# Fitting a minibinder to a YutD family protein

How can a small helical protein cover exposed aromatic rings while also accommodating the charged groups beside them? That is the problem posed by this site on a YutD family protein from Amphibacillus, where phenylalanine and tyrosine lie among acidic and basic side chains. Every structure and effect described here is computed rather than measured.

Target sequence: MMLEVEVEGQTYQVVENFKDGFQEKAFVERFSDILTKYDFIVGDWGYEQLRLKGFFDDQNTKASFDTKASTIDDYLYEYCNFGCAYFIVKRMG

Starting binder, 67 residues: SERERRERLALYFRRLEFLDRRFPERPFEEKVAAALDFFADQAPLTPEEQAQLVREYEAYREAVRRQ

Predicted starting complex, target first:
């Protein structure tokens, strides 16, 4: 199945989907236009309500030391408690 | 509510703990600014809550350093 979603004029590809964490309706509902600046969006279900957090590609000049995509695993370790369901989408445009 | 405030502060506290562990050589002030920005859109802190976070985390940091 092709795992892509369009929201706010942007196309995202689901590049990781742990425990079926990606739920299109929930993603679209929680999405806000401030997320369009990021290269990746991580979604997790650690506390029952979907949480979205953006990260930049490591080479993006907008990235700071703590918002690089290479720190996504650290973020999930700290906040996606007990192996919660999560997903990662990549902006395709 | 006080519970919601404590939950927001705990979120940032954990972020600071992570940043100290992951980036030990970066200045504390830089890590505070990064933590505040990281959750600003989801769980913003008031200026008073920001000051409380810094005070509590500095005390924690000092306690850990003395061990």

Initially, the binder's first helix meets target D66, D74, E78 and Y79. The following loop and the start of the second helix gather around target F65, and the rest of that helix reaches target I34, L52, K53 and Y75. Each variant is compared with the parent sequence, the best design up to that point, and its changes carry forward only if it does better. All changes are in the binder.

## R14->K + F38->Y

Is R14->K + F38->Y something to worry about or to welcome?

Result: Binding is predicted to worsen. In the parent sequence, R14 on the first helix only grazes target E78 and Y79, while F38 on the second rests against target K53, F55 and Y75. Tyrosine adds a hydroxyl that may be costly to bury there, but the variant cannot be placed reliably, and neither change is tested alone.

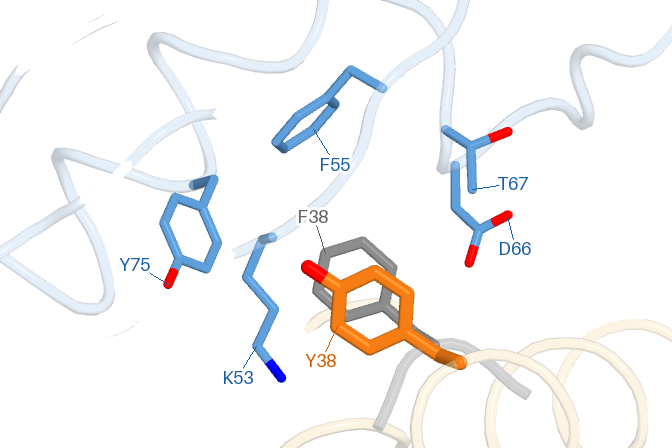
F38->Y near target K53, F55 and Y75, with the old side chain in gray, the new one in orange and target residues in blue. Each close-up shows one of several predicted models, with close polar atoms joined by dashes; the description keeps to bonds found in a majority of the models.

## F38->Q + Q42->G

Is F38->Q + Q42->G a gain, a loss or neutral for binding?

Result: A predicted loss. The second helix gives up both the F38 ring and the Q42 side chain, which hydrogen bonds to the backbone of target L52. The new arrangement is uncertain. Reduced nonpolar contact and glycine's tendency to loosen helices are both plausible causes.

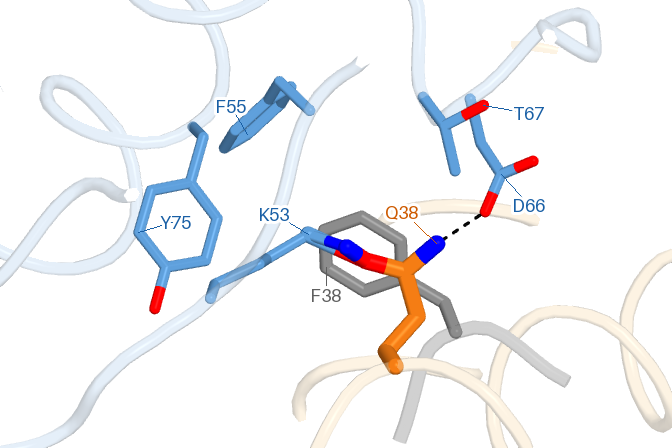
F38->Q beside target K53, F55 and Y75.

## L11->E

Estimate whether L11->E improves, impairs or maintains binding.

Result: It is expected to impair binding. On the first helix, L11 lies against target Y79 and also hydrogen bonds to it through the binder backbone. No dependable structure emerges for the variant, but a carboxylate probably makes a poor substitute for leucine against an aromatic ring.

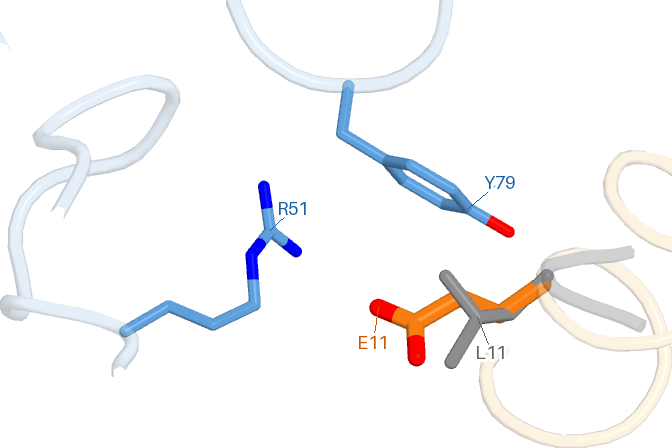
L11->E with target R51 and Y79.

## F23->Y + A34->R

Does F23->Y + A34->R weaken or strengthen binding?

Result: It strengthens predicted binding, and both changes enter the parent sequence. In the binder loop, Y23 keeps the contact that phenylalanine makes with target F65. On the second helix, A34 touches only target F65, whereas R34 extends along target S64, F65 and D66 and forms a salt bridge with D66. That charge pair may help, though this variant cannot divide the credit.

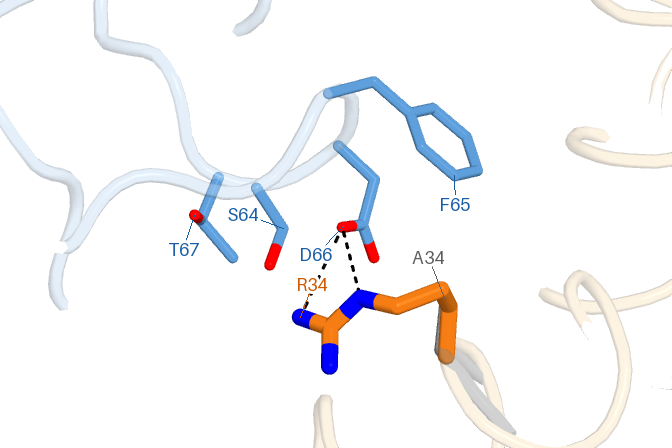
A34->R alongside target S64, F65 and D66.

## Q42->T

Does Q42->T leave the target bound more firmly than the parent sequence does?

Result: No, less firmly, according to the prediction. Threonine is shorter than glutamine and may fail to reach the backbone of target L52. Its branched side chain also suits a helix less well. Both explanations are inferences, since the variant's placement is unresolved.

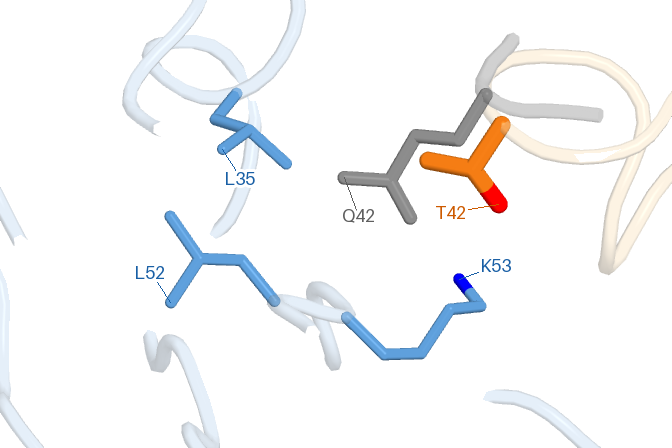
Q42->T near target L35, L52 and K53.

## R15->S + R34->F

Should R15->S + R34->F leave us concerned or reassured?

Result: Concerned, as binding is predicted to worsen greatly. Both binder arginines form salt bridges with target D66 in the parent sequence, and neither replacement carries a charge. The variant has no trustworthy binding geometry, but stripping that aspartate of both partners at once is a reasonable explanation.

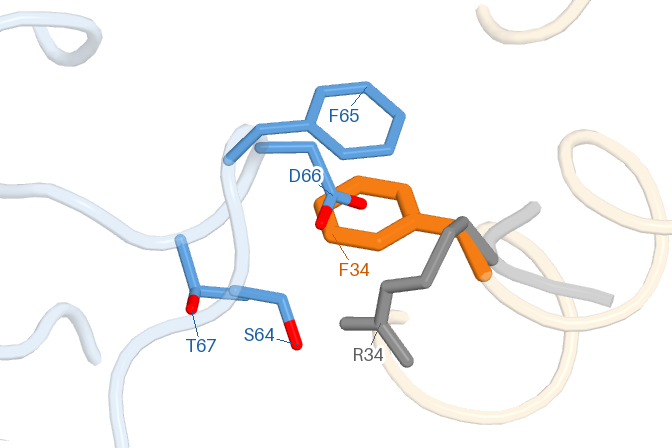
R34->F, overlaid on the earlier design's pose, near target S64, F65 and D66.

## R15->Y

Label R15->Y as a gain, a loss or neutral for binding.

Result: A predicted gain, and Y15 joins the parent sequence. From the first helix, R15 makes a salt bridge with target D66 and hydrogen bonds to its backbone. Y15 instead hydrogen bonds to target K53 and D66 and nestles against target K53, Y75 and Y79. Tyrosine appears to suit this mixed patch by offering a ring to the aromatics and a hydroxyl to the charged groups.

Nearby contacts shift too. Binder R14 trades the backbone of target E78 for target Y47, and binder F18 reaches target Y75. Binder L11 and F38 stop leaning on target Y79 and F55, respectively.

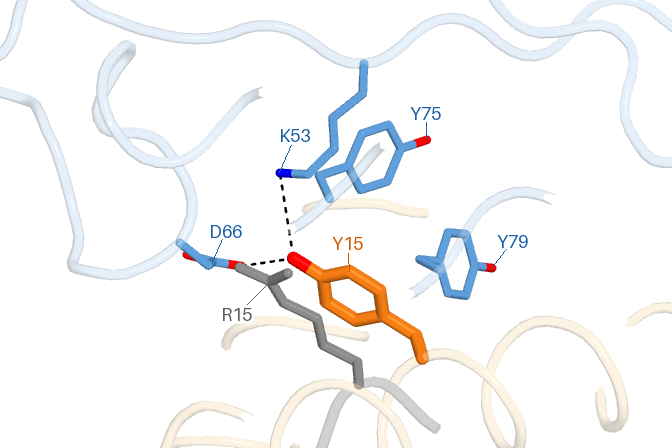
R15->Y among target K53, D66, Y75 and Y79.

## R21->I + Q42->N

Is R21->I + Q42->N likely to improve, impair or maintain binding?

Result: It is expected to impair binding severely. On the first helix, R21 hydrogen bonds to the backbone of target E78, which an isoleucine side chain cannot do. Binder Q42 now only brushes target R30, R51 and L52, but the earlier threonine result cautions against dismissing it. With no reliable structure for the variant, either change could be responsible.

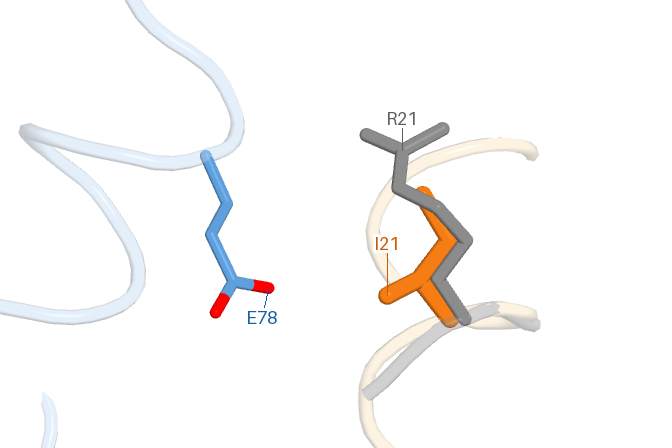
R21->I, superimposed on the earlier design's pose, beside target E78.

## Y23->F

Does Y23->F strengthen or weaken binding?

Result: Neither; predicted binding is about steady, and the parent sequence keeps Y23. Removing the hydroxyl costs a hydrogen bond to the backbone of target F65, but the ring still meets that residue and also touches target D66. The hydroxyl seems dispensable in this setting.

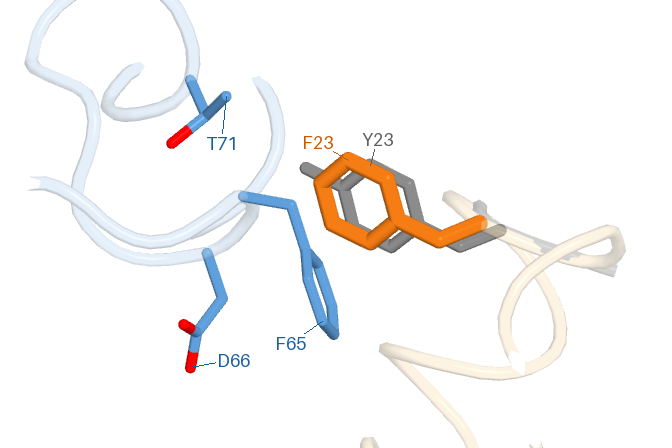
Y23->F next to target F65, D66 and T71.

## F18->M + R26->M + D41->F

Is the target held more firmly with F18->M + R26->M + D41->F?

Result: No, far less firmly in the prediction. Three regions change together. On the first helix, F18 lies across target D74, Y75, E78 and Y79. In the loop, R26 touches target F65. On the second helix, D41 hydrogen bonds to target S32 and contacts target I34. Losing the broad ring or the polar bond could matter, but the variant's contacts cannot be established.

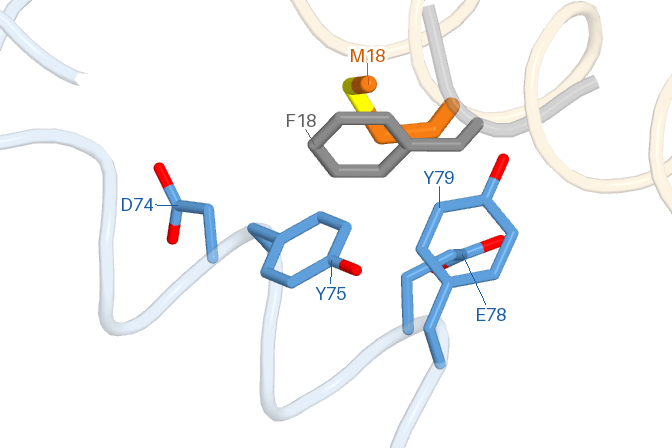
F18->M facing target D74, Y75, E78 and Y79.

## E30->Y + F39->W

Is E30->Y + F39->W cause for worry or for optimism?

Result: Binding is predicted to worsen sharply. On the second helix, E30 touches target F65, whereas Y30 finds no lasting partner. Binder F39 only skims target Y79, while the larger W39 settles against target R51, and binder F38 loses its own contact with that arginine. Tryptophan may displace its neighbor, although its effect cannot be separated from that of Y30.

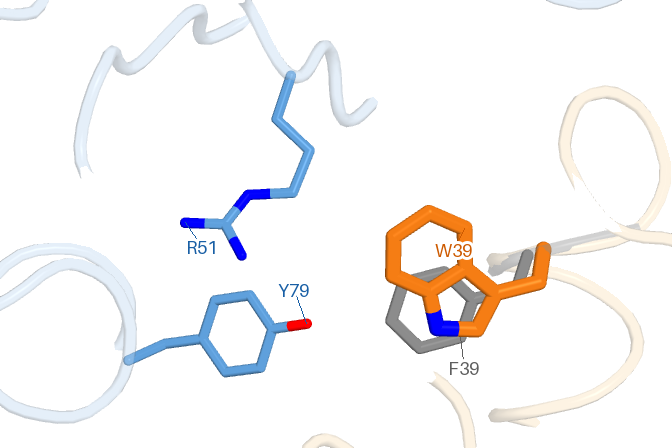
F39->W with target R51 and Y79.

## R26->K + E30->M + R34->Y

Classify R26->K + E30->M + R34->Y as a gain, a loss or neutral.

Result: A large predicted loss. All three original side chains touch target F65, and binder R34 also pairs with target D66. The replacements may fit poorly together around the target's ring, but the modelled complex is too uncertain to show this.

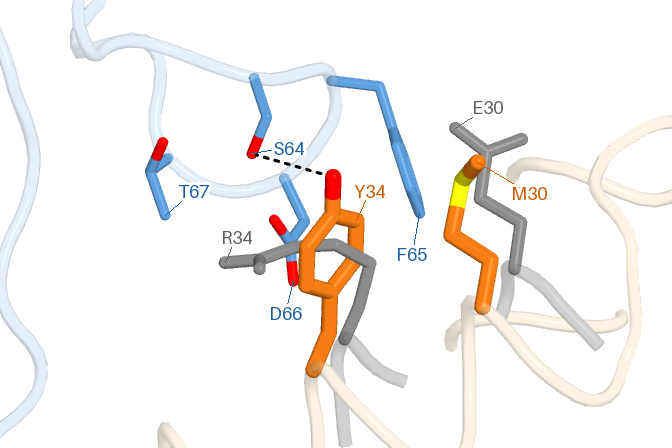
R34->Y + E30->M near target S64, F65 and D66.

## R34->A

Would you expect R34->A to improve, impair or maintain binding?

Result: It roughly maintains predicted binding, so the parent sequence stands. Alanine still touches target F65 but gives up target S64 and the salt bridge with target D66. Binder Y15 also stops resting on target K53, and binder E30 leaves target F65. The salt bridge appears optional here, perhaps because binder Y15 already offers the aspartate a partner.

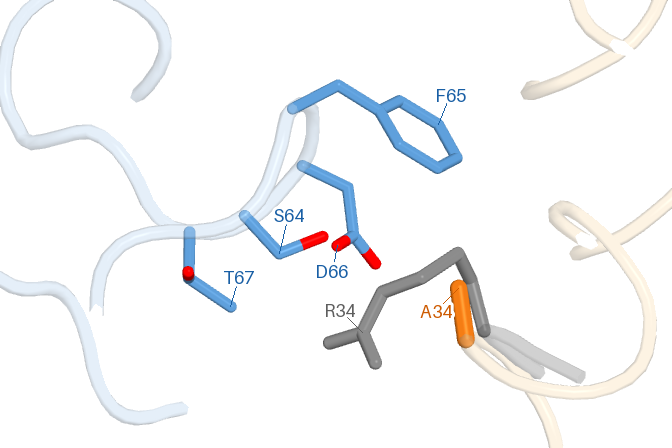
R34->A beside target S64, F65 and D66.

## F18->M + Y23->F + R34->A

Does F18->M + Y23->F + R34->A weaken or strengthen binding?

Result: It weakens predicted binding. Binder M18 retains target E78 and Y79 but loses target D74 and Y75, and binder F38 shifts from target Y75 to Y79. Binder F23 and A34 both still touch target F65. Each of those two changes is neutral alone, which casts suspicion on methionine's narrower coverage. Together, however, they undo an earlier gain, so they may share the blame.

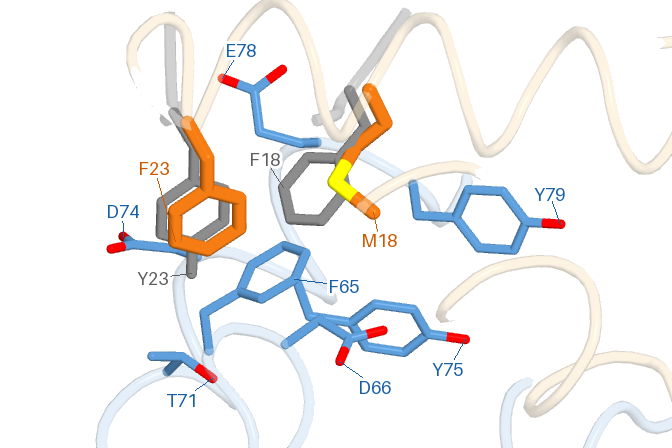
F18->M + Y23->F with target F65, D74, Y75, E78 and Y79.

## R22->I

Does R22->I give a firmer hold on the target than the parent sequence has?

Result: No, the computed hold is less firm. At the end of the first helix, R22 forms a salt bridge with target D74. Isoleucine touches target F65, D66, T71 and D74 but cannot balance an acidic group. Binder E17 also comes close to the like charge of target E78, and binder Y23 loses its hydrogen bond. Wider contact apparently fails to make up for poorer charge matching.

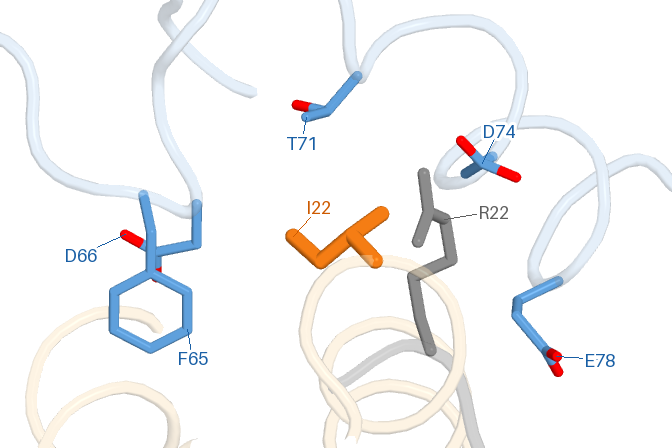
R22->I among target F65, D66, T71 and D74.

## R14->I + F18->Y

Should we worry about R14->I + F18->Y, or welcome it?

Result: Neither; predicted binding stays about the same, and the parent sequence is retained. Binder I14 still touches target Y79 but lacks arginine's hydrogen bonds to target Y47 and the Y79 backbone. It also removes a positive charge near target R51, which may compensate. Binder Y18 loses target D74 yet keeps a ring against target Y75, E78 and Y79.

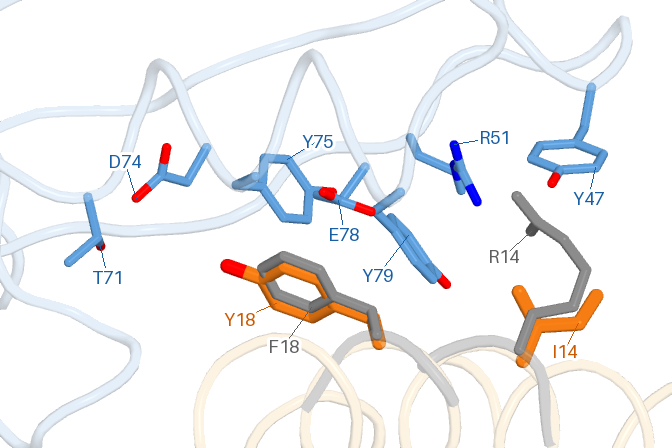
F18->Y + R14->I near target Y47, R51, Y75, E78 and Y79.

## R26->I + E29->D + R34->A

Does R26->I + E29->D + R34->A count as a gain, a loss or neutral?

Result: A predicted gain, and all three changes enter the parent sequence. Binder I26 and A34 touch target F65, as both arginines do, while position 29 on the second helix has no persistent target contact with either side chain. The salt bridge to target D66 disappears, as do binder Y23's hydrogen bond, Y15's packing against target K53 and E30's against target F65.

These contacts do not explain the gain. Since R34->A alone is neutral, a better nonpolar match between isoleucine and the target's ring is plausible, but binder D29 could contribute indirectly.

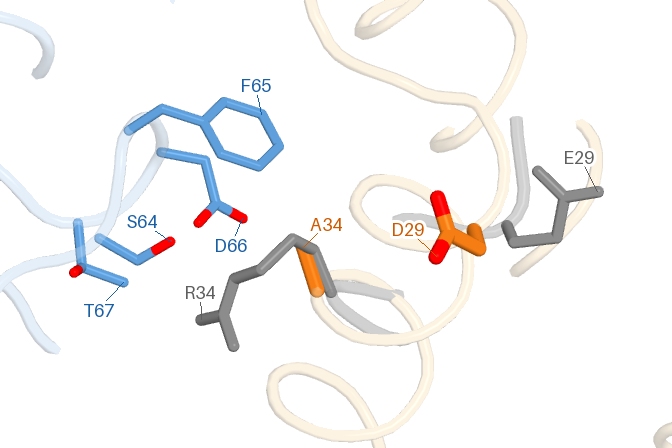
R34->A + E29->D, shown with target S64, F65 and D66.

## I26->R + Q42->I

Estimate whether I26->R + Q42->I improves, impairs or maintains binding.

Result: It is expected to impair binding, and neither change is kept. Binder R26 still meets target F65. Binder Q42 hydrogen bonds to target R30 in the parent sequence, whereas I42 makes no lasting contact. The missing bond, the return of a charge to the loop, or both may account for the loss.

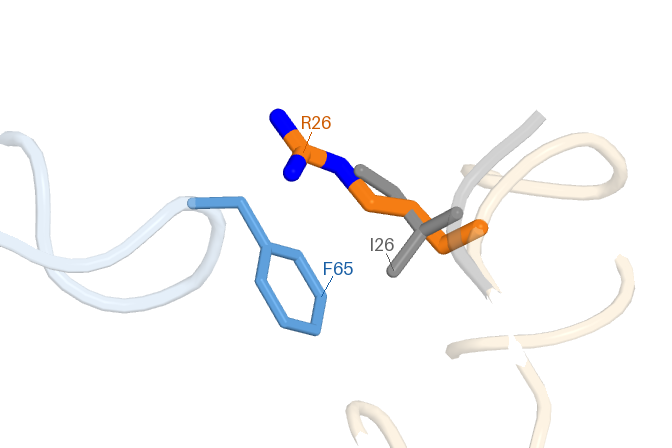
I26->R against target F65.

## What this target wants from a binder

The best design overall carries R15->Y + F23->Y + R26->I + E29->D, with position 34 back at its original alanine. Its predicted binding is far better than that of the start, and its modelled interface is moderately confident.

Final sequence: SERERRERLALYFRYLEFLDRRYPEIPFDEKVAAALDFFADQAPLTPEEQAQLVREYEAYREAVRRQ

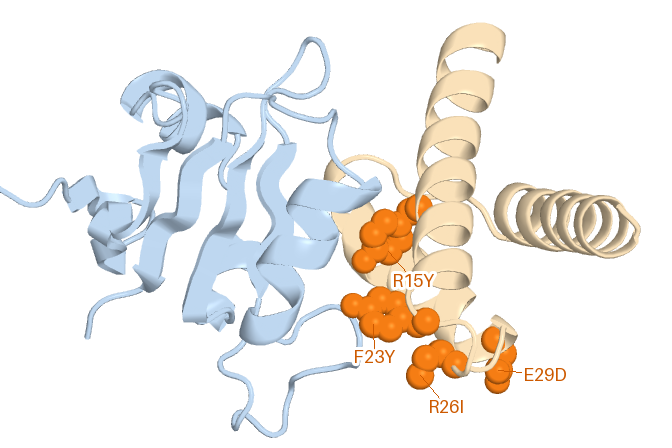
The whole final complex, with the target in pale blue, the binder in pale orange and side chains that differ from the start as orange spheres.

The predictions favor aromatic side chains at binder positions 15, 18 and 38, around target Y75 and Y79. Tyrosine at 15 has the clearest support, as an isolated improvement that combines ring contact with hydrogen bonds to target K53 and D66. Support for phenylalanine at 38, and either ring at 18, comes from combined changes. Around target F65, the favored binder offers a ring at 23, isoleucine at 26 and alanine at 34, where arginine is also tolerated.

At the edges, the predictions favor polar partners: binder R22 for target D74, binder Q42 near target R30 and, less certainly, binder R21 and D41 for the target's E78 backbone and S32. They argue against isoleucine at 22, replacing glutamine at 42 and, at least in the starting design, glutamate at 11. Variants that add aromatic bulk at binder positions 30, 34, 39 or 41 all fare much worse, though always alongside other changes.